A lysine on a helix of proteasome assembly chaperone 3, from Nitrososphaerota, sits in the middle of the site where this antibody Fv is modelled. However plausible they look, all structures and binding effects here are computed, and none is measured.

Target: MNSPNGFFQKLVNLEGRNFSLNIQKFENGYFISVSEGSNKIGSMVASMATGPTPVTTTIIPSKTDSLFLKLIAEQISIRVRGIVLVSAFIQKELGSNTAKDLMSEIMETVENE

Starting design: VH: QVQLVQSGAEVKKPGASVKVSCKAFGYTSNRYFMHWVRQAPGQGLEWVGWISMRVPLPNYAQKFQGRVTMTRDTSISTAYMELSRLRSDDTAVYYCAREREEDRVLSIWGQGTMVTVSS VL: DIQMTQSPSSVSASVGDRVTIACRASESVSSDLNWYQQRPGKAPQLLIYAATNLESGVPSRFSGSGSGTDFTLTINSLQPEDFATYYCQQDWSLPYTFGGGTKLEIK

The two are predicted to dock like this:
Amino acid sequence: MNSPNGFFQKLVNLEGRNFSLNIQKFENGYFISVSEGSNKIGSMVASMATGPTPVTTTIIPSKTDSLFLKLIAEQISIRVRGIVLVSAFIQKELGSNTAKDLMSEIMETVENE
Amino acid sequence: QVQLVQSGAEVKKPGASVKVSCKAFGYTSNRYFMHWVRQAPGQGLEWVGWISMRVPLPNYAQKFQGRVTMTRDTSISTAYMELSRLRSDDTAVYYCAREREEDRVLSIWGQGTMVTVSS
Amino acid sequence: DIQMTQSPSSVSASVGDRVTIACRASESVSSDLNWYQQRPGKAPQLLIYAATNLESGVPSRFSGSGSGTDFTLTINSLQPEDFATYYCQQDWSLPYTFGGGTKLEIK
Repeated sequence: MNSPNGFFQKLVNLEGRNFSLNIQKFENGYFISVSEGSNKIGSMVASMATGPTPVTTTIIPSKTDSLFLKLIAEQISIRVRGIVLVSAFIQKELGSNTAKDLMSEIMETVENE
Repeated sequence: QVQLVQSGAEVKKPGASVKVSCKAFGYTSNRYFMHWVRQAPGQGLEWVGWISMRVPLPNYAQKFQGRVTMTRDTSISTAYMELSRLRSDDTAVYYCAREREEDRVLSIWGQGTMVTVSS
Repeated sequence: DIQMTQSPSSVSASVGDRVTIACRASESVSSDLNWYQQRPGKAPQLLIYAATNLESGVPSRFSGSGSGTDFTLTINSLQPEDFATYYCQQDWSLPYTFGGGTKLEIK
């Protein structure tokens, strides 16, 4: 179900962990936040694409989650040819299965917006 | 029982592109990732990337960034891998492999597609 | 990327022997380590998943152990059909990576 004003909130439970997804659409991109347990700003990546090759910048580094944020920011920026900012507050390392599921939920929301 | 059937062998010249297909037979949902793994003659297994069958979400090994495109057609349960600007060292058998839903382990493999790149 | 190092790269053994193959990850992969068998001209086949779990249909002479960075595949009482190449693979972190393989040859 699409939210008015391009804003979407979703709670997901993945392998016993609870994540809050907040996705704000703009005409030229997205602001996306993922938070676990507490509604906090965490590691942060920005990406921009005007073609198939994105330019990506780490704003707030993460020791464990940088590939997840980078991958999702780049894939969305390529698809929308725009600017994407992703923040993640993750309490412990995701592992590949949880990361793939989170990315799938975010991408599905972007596809349906 | 799920089975993966890949397209036939290809012979290509350097600089060309190749597109390999992998069709899933049997009961299958689209809630999985299809992976591509290659093996040069006499060499080990090398992960090329994956694509979600549910959403347009590919991920490629860095070595292949800019040369590989993975796509899917969910209406016919088929995944595709296209590799461009072929070089002789791209000569390999290319496998598709499907995640098992329960634990995401690569348990079902296609038969492989030999891609030969020669002048 | 997590590098997977297998040893030995090859081993020569006789039917009935016990063989041990090691796999070391450059950083912890928890227990997310799989073992595959590949016969010449064939696709890889899953033997062991999550370090220790035997795949359905795989003979009990195969076993896996380890966690973190150090893993072992053991084959007790080798049979003629076990002469193949064996690969470890981690699926803890992207990109997924394979070991270089261990070729098991008949003596």

Binder residues carry H: or L: for the heavy or light chain and are numbered sequentially along each; target residues have no prefix. The lysine, K100, starts out against H:F33 and H:W50, with a salt bridge to H:E99 and a hydrogen bond to L:Y96. CDR-H2 lies across the helical surface from L71 to R79 and from K100 to E111, while CDR-L3 meets the stretch from E93 to S96.

The first step, H:E99->L/H:D103->I, ranks far lower than the start. Two CDR-H3 acids become hydrophobic, and the variant cannot be placed reliably on the target. H:D103 only grazes N97 beforehand, so losing the H:E99 salt bridge to K100 is the likelier cause, though the edits are not tested separately. Neither is kept.

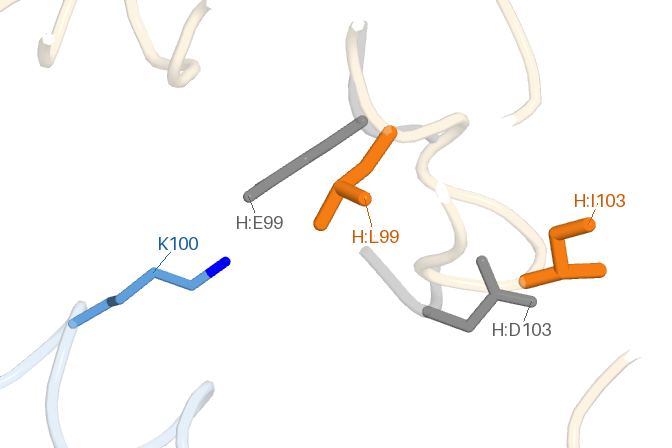
H:E99->L/H:D103->I laid onto the earlier pose near K100, with old side chains gray, new ones orange and target residues blue. Each close-up shows one of several predicted models, with close polar atoms joined by dashes; the text follows the consensus of the predictions, so the two can differ.

Next, H:D103->N/H:L106->I is predicted to be strongly advantageous and becomes the best design so far. The faint touch of H:103 on N97 fades, and H:106 has no stable target contact as leucine or isoleucine. The contacts do not explain the gain; an effect on the shape of CDR-H3 is possible.

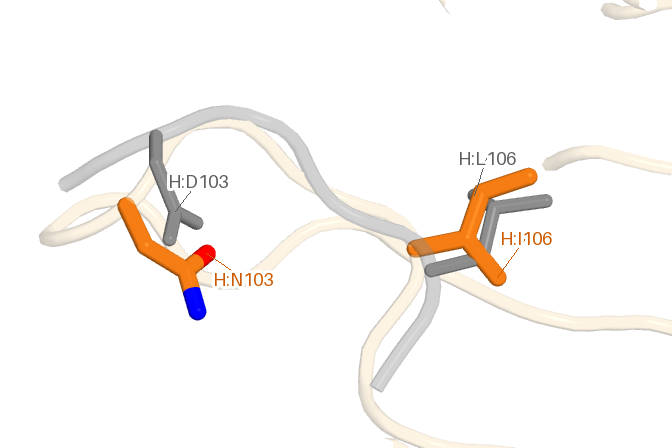
H:D103->N/H:L106->I, with no target residue near enough to draw.

On that background, H:P58->V/H:R104->H ranks far higher, and both edits are carried forward. In CDR-H2, proline rests against Q75, whereas valine makes a backbone hydrogen bond to it. In CDR-H3, arginine forms a salt bridge with D101 but brings positive charge close to K100. Histidine, mostly neutral, hydrogen-bonds to D101 and lies against N97, K100 and D101. Relief of repulsion, the new backbone bond or both may account for the gain.

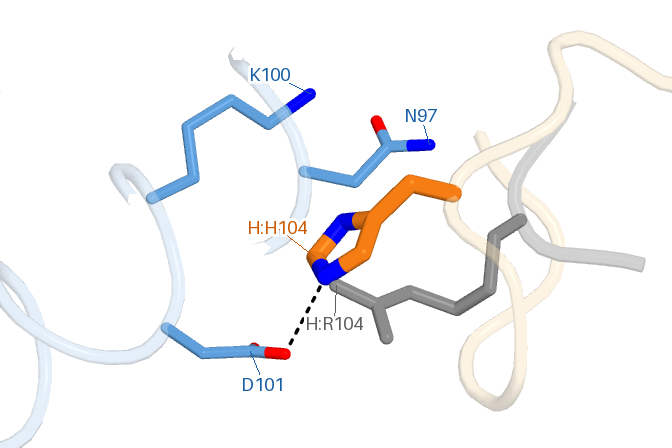
H:R104->H beside N97, K100 and D101.

The step H:N103->D/L:P95->L ranks higher and gives the new best design so far. The restored aspartate keeps the backbone hydrogen bond to N97 that asparagine has by now acquired. In CDR-L3, leucine reaches L67 where proline has no lasting contact, and neighbouring L:L94 gains packing against S96, A99 and K100. Meanwhile H:L57 leaves Q75, H:H104 stops packing against D101, and L:Y96 loses its hydrogen bond to S96. Closer hydrophobic seating of CDR-L3 plausibly outweighs these losses, although neither edit is isolated.

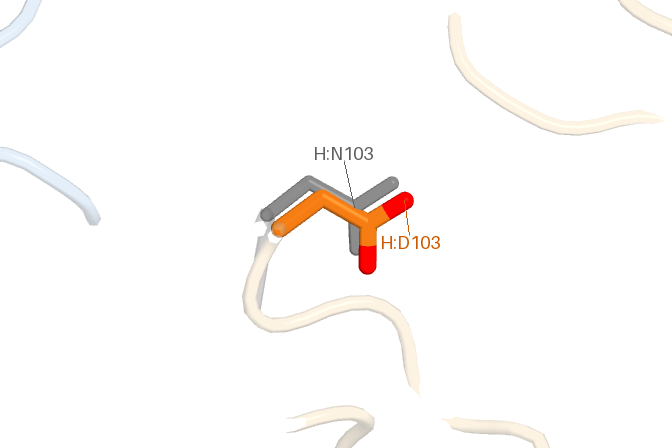
H:N103->D, shown with no target residue in drawing range.

H:F33->K/H:E99->Y is predicted to be severely damaging, and no reliable binding arrangement emerges. Both original side chains engage K100, the CDR-H1 ring by packing and the CDR-H3 acid by charge. The edits remove the countercharge and introduce another lysine, which probably makes this spot inhospitable to K100.

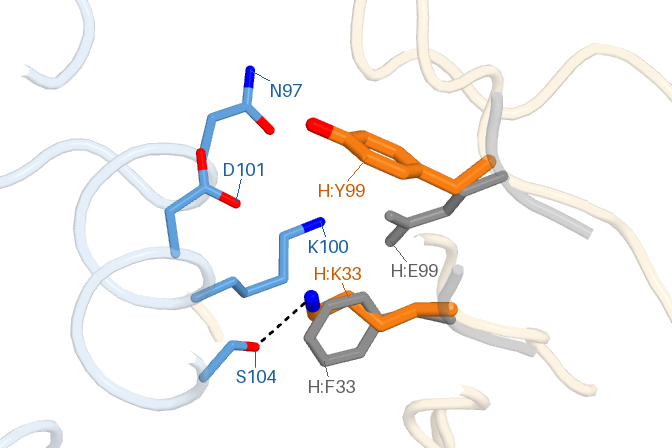
H:F33->K/H:E99->Y with N97, K100, D101 and S104.

H:P56->R/H:V58->P is predicted to be tolerated, ranking about level, and is not adopted. H:P56 lies against R79 and E111; arginine there makes a backbone hydrogen bond to E111 but puts like charge near R79. Proline at H:58 trades the Q75 hydrogen bond for packing. H:V55 and H:L57 pick up contacts while L:L94 loses K100, so gains and costs may cancel.

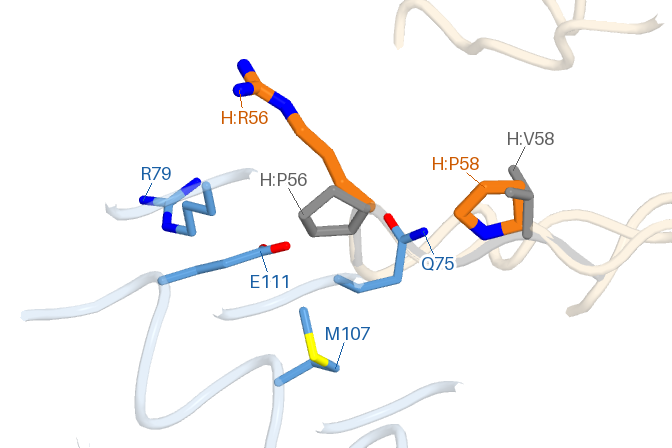
H:P56->R/H:V58->P among Q75, R79, M107 and E111.

With H:V58->G/L:L94->G, the design ranks lower. Glycine at H:58 preserves the backbone bond to Q75. L:L94, however, fills a largely hydrophobic patch formed by L67, F68, S96, A99, K100 and M103, and glycine there merely brushes S96. L:L95 also comes off L67 and H:H104 off K100, though L:Y96 regains its bond to S96. The vacated patch is the likely cost, perhaps with added loop flexibility.

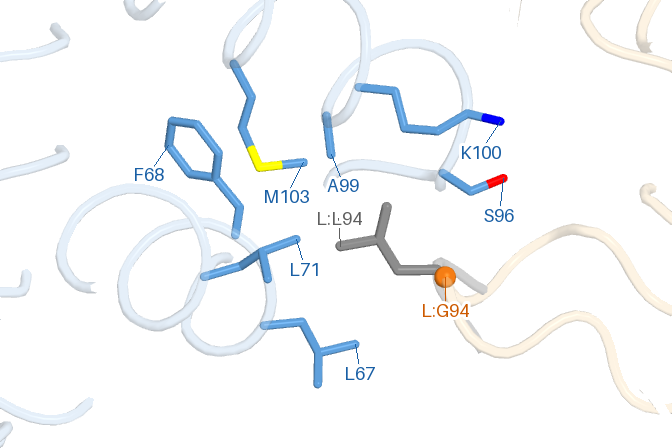
L:L94->G facing L67, F68, S96, A99, K100 and M103.

H:L57->H/L:L94->M is predicted to be damaging. Histidine keeps leucine's contact with M103 and adds M107, but sets a polar ring against nonpolar side chains. Methionine at L:94 retains the patch except for K100. Either the added polarity or a poorer fit of the flexible, unbranched chain could be responsible.

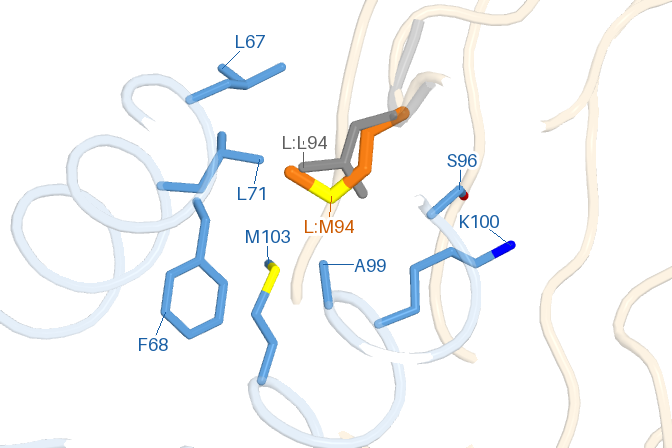
L:L94->M with L67, F68, S96, A99, K100 and M103.

The pair H:F33->D/L:L94->Y ranks far lower. Aspartate still touches K100 and even adds a salt bridge, but offers no aromatic face. Tyrosine keeps L67, F68 and A99 and hydrogen-bonds to the F68 backbone, while giving up leucine's contacts with S96, K100 and M103. The new polar bonds apparently do not repay the altered packing, and either edit could bear most of the loss.

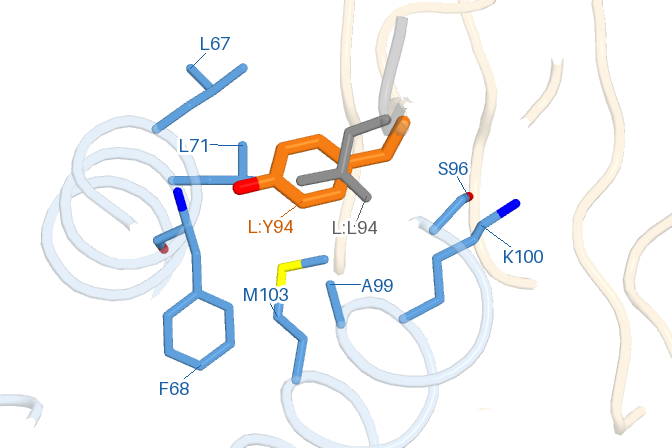
L:L94->Y near L67, F68, S96, A99, K100 and M103.

H:T28->K/L:W92->R leaves the rank essentially unchanged and is set aside. H:28, in CDR-H1, has no consistent contact in either form. Arginine at L:92 replaces tryptophan's packing against E93 with a salt bridge, keeping the G95 contact and the backbone-to-backbone hydrogen bond with S96. That bond needs no particular side chain, which may explain the tolerance.

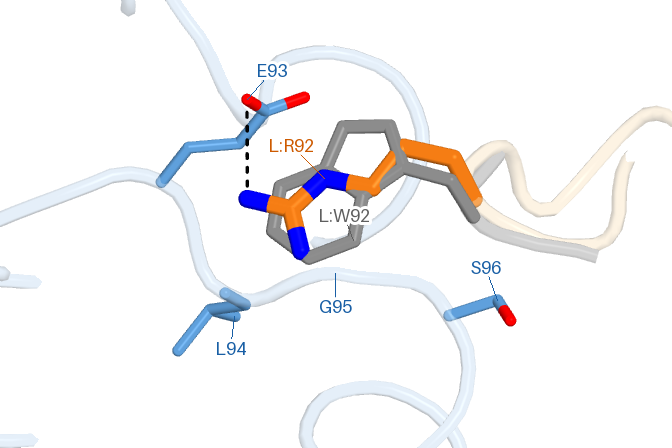
L:W92->R alongside target residues E93, L94, G95 and S96.

H:P56->R/H:V58->L ranks about level with the best design so far, which stays. Arginine again approaches the like charge of R79, while packing against E111 and bonding to it through the backbone. Leucine keeps valine's backbone bond to Q75. H:V55 gains E111 and H:L57 gains M107, without a net predicted benefit.

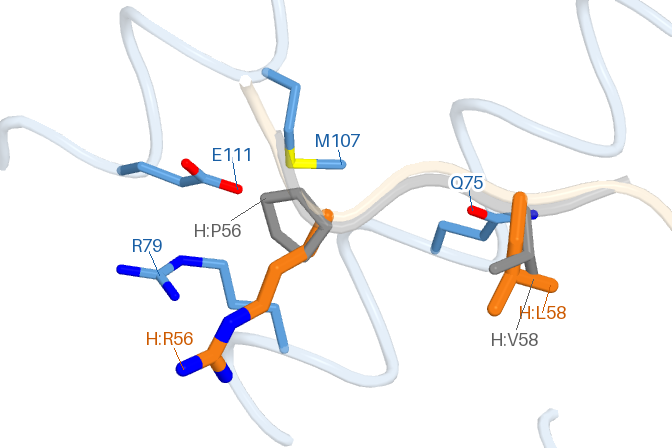
H:P56->R/H:V58->L with Q75, R79, M107 and E111.

The step H:V58->Y/L:Y96->L is predicted to be tolerated, with no gain to carry forward. Tyrosine at H:58 adds packing to the backbone bond with Q75, and H:L57 reaches Q75 and M107. Leucine at L:96 loses the hydrogen bond to K100. Either that bond matters little or the extra CDR-H2 packing compensates.

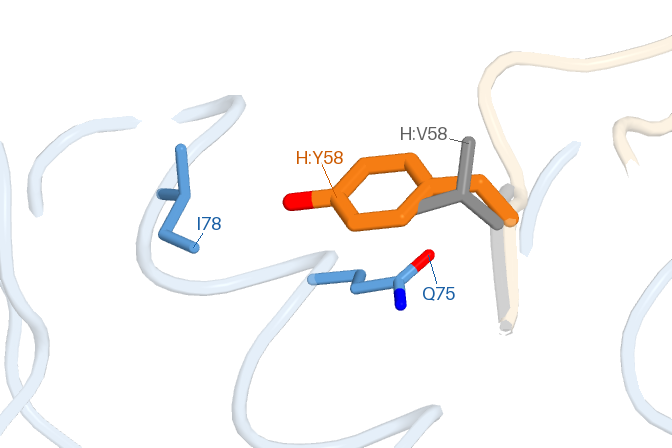
H:V58->Y next to Q75 and I78.

For H:P56->T/L:S93->Y, the rank holds about steady and neither edit is kept. Threonine exchanges proline's packing against R79 and E111 for backbone and side-chain hydrogen bonds to E111, which H:V55 now also contacts. Tyrosine at L:93 only skims E93 and S96, much as serine skims S96, so its bulk seems to add little.

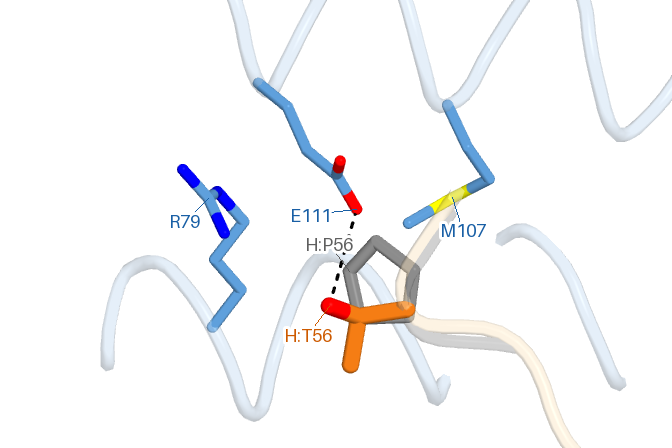
H:P56->T near R79, M107 and E111.

H:R31->S/L:S93->Y is predicted to be neutral, leaving the best design so far in place. Serine drops a glancing CDR-H1 contact with E108, H:R54 loses its packing against S104, and the tyrosine again just grazes E93 and S96. Both edited positions appear peripheral.

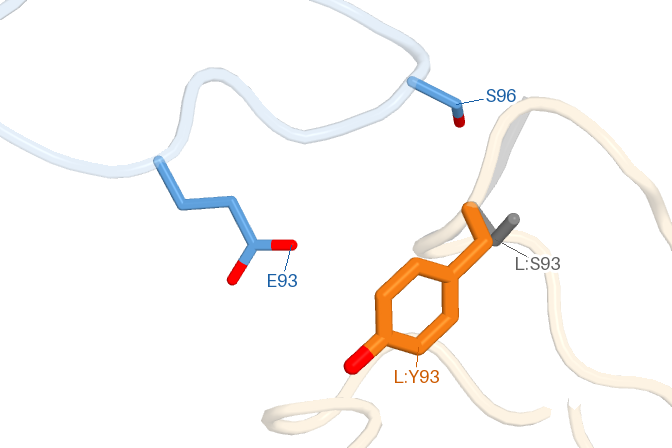
L:S93->Y beside E93 and S96.

H:P56->R/L:L95->N ranks about the same and is not retained. Arginine repeats its packing and backbone bond at E111, close to the charge of R79. Asparagine hardly reaches L67, and H:V58 loses its bond to Q75. New contacts of H:W50 with L71, H:V55 with E111 and H:L57 with Q75 may offset this, so leucine at L:95 is not indispensable here.

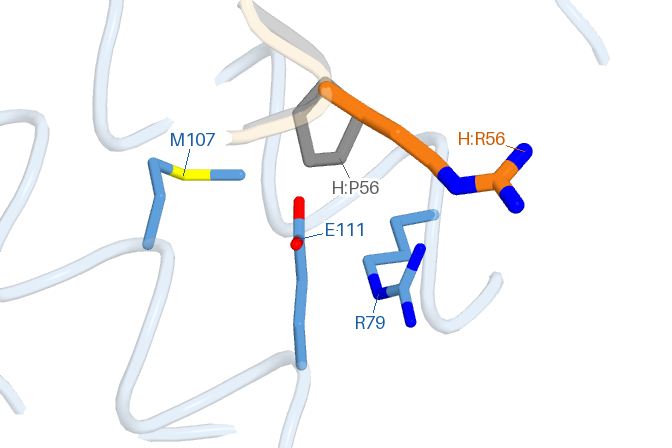
H:P56->R with R79, M107 and E111.

H:F33->L/L:L95->A is predicted to be strongly damaging. Leucine still contacts K100, while alanine scarcely meets L67; added packing by H:L57 on Q75 and L:Y96 on K100 does not rescue the variant. Since the previous step tolerates a weakened L67 contact, suspicion falls on H:33, where a flat ring may support the lysine better than a branched chain.

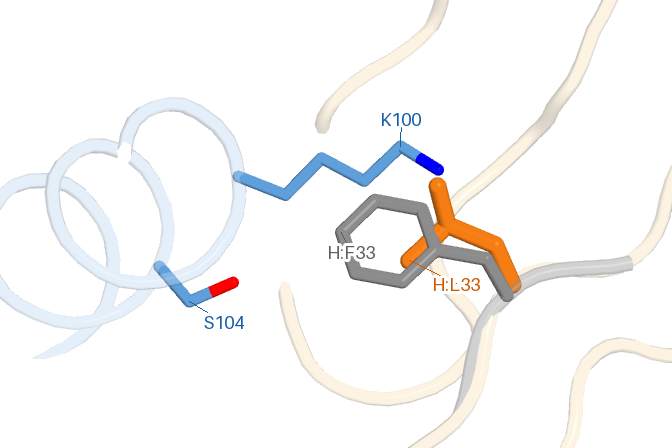
H:F33->L beside K100 and S104.

H:F33->V/H:N59->D ranks far lower. The short valine has only marginal contact with K100, and aspartate keeps asparagine's place against L71, putting charge by a hydrophobic side chain. H:V58 loses its bond to Q75, although H:W50 and H:L57 gain packing. The result fits a need for the H:33 ring, but the new acid may also contribute.

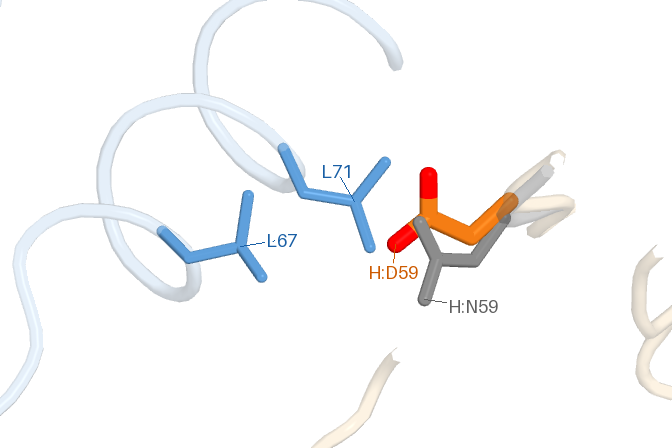
H:N59->D near L67 and L71.

The best design overall comes from the fourth step and ranks far higher than the start, with a confidently predicted interface. It carries H:P58->V/H:R104->H/H:L106->I/L:P95->L, with H:103 back at its original aspartate.

Final design: VH: QVQLVQSGAEVKKPGASVKVSCKAFGYTSNRYFMHWVRQAPGQGLEWVGWISMRVPLVNYAQKFQGRVTMTRDTSISTAYMELSRLRSDDTAVYYCAREREEDHVISIWGQGTMVTVSS VL: DIQMTQSPSSVSASVGDRVTIACRASESVSSDLNWYQQRPGKAPQLLIYAATNLESGVPSRFSGSGSGTDFTLTINSLQPEDFATYYCQQDWSLLYTFGGGTKLEIK

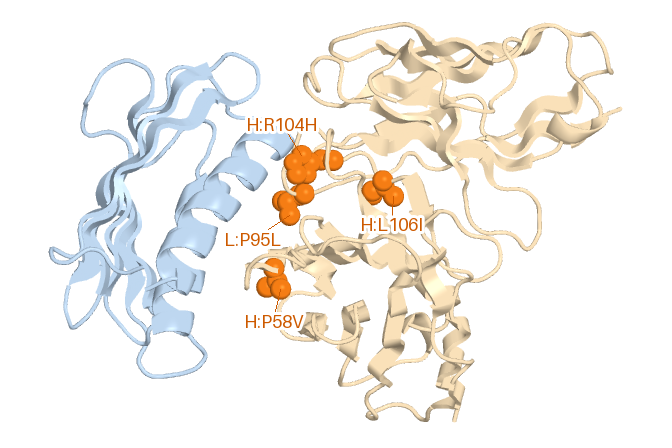
The whole final complex, with the target pale blue, the binder pale orange and side chains that differ from the start as orange spheres.

The predictions favor a binder that surrounds K100 with an aromatic ring at H:33 and an acid at H:99. Every variant that replaces either ranks far lower, though always with another edit present. Nearby, the favored design has histidine at H:104, which bonds to D101 without a full positive charge beside K100, and isoleucine at H:106, whose role is unexplained. The other apparent anchor is leucine at L:94, seated among L67, F68, A99 and M103, with L:L95 as optional support. H:W50 against K100 and M103, the H:R54 salt bridges to E105 and E108, and the CDR-L3 backbone bonds to S96 extend the modelled interface, but their worth is not tested directly.

There is room for variety at H:56 and H:58, and the substitutions tried at H:28, H:31, L:92, L:93 and L:96 are tolerated. The predictions argue against removing the ring or the countercharge from K100, crowding it with positive charge, or giving L:94 a side chain much smaller, bulkier or more flexible than leucine.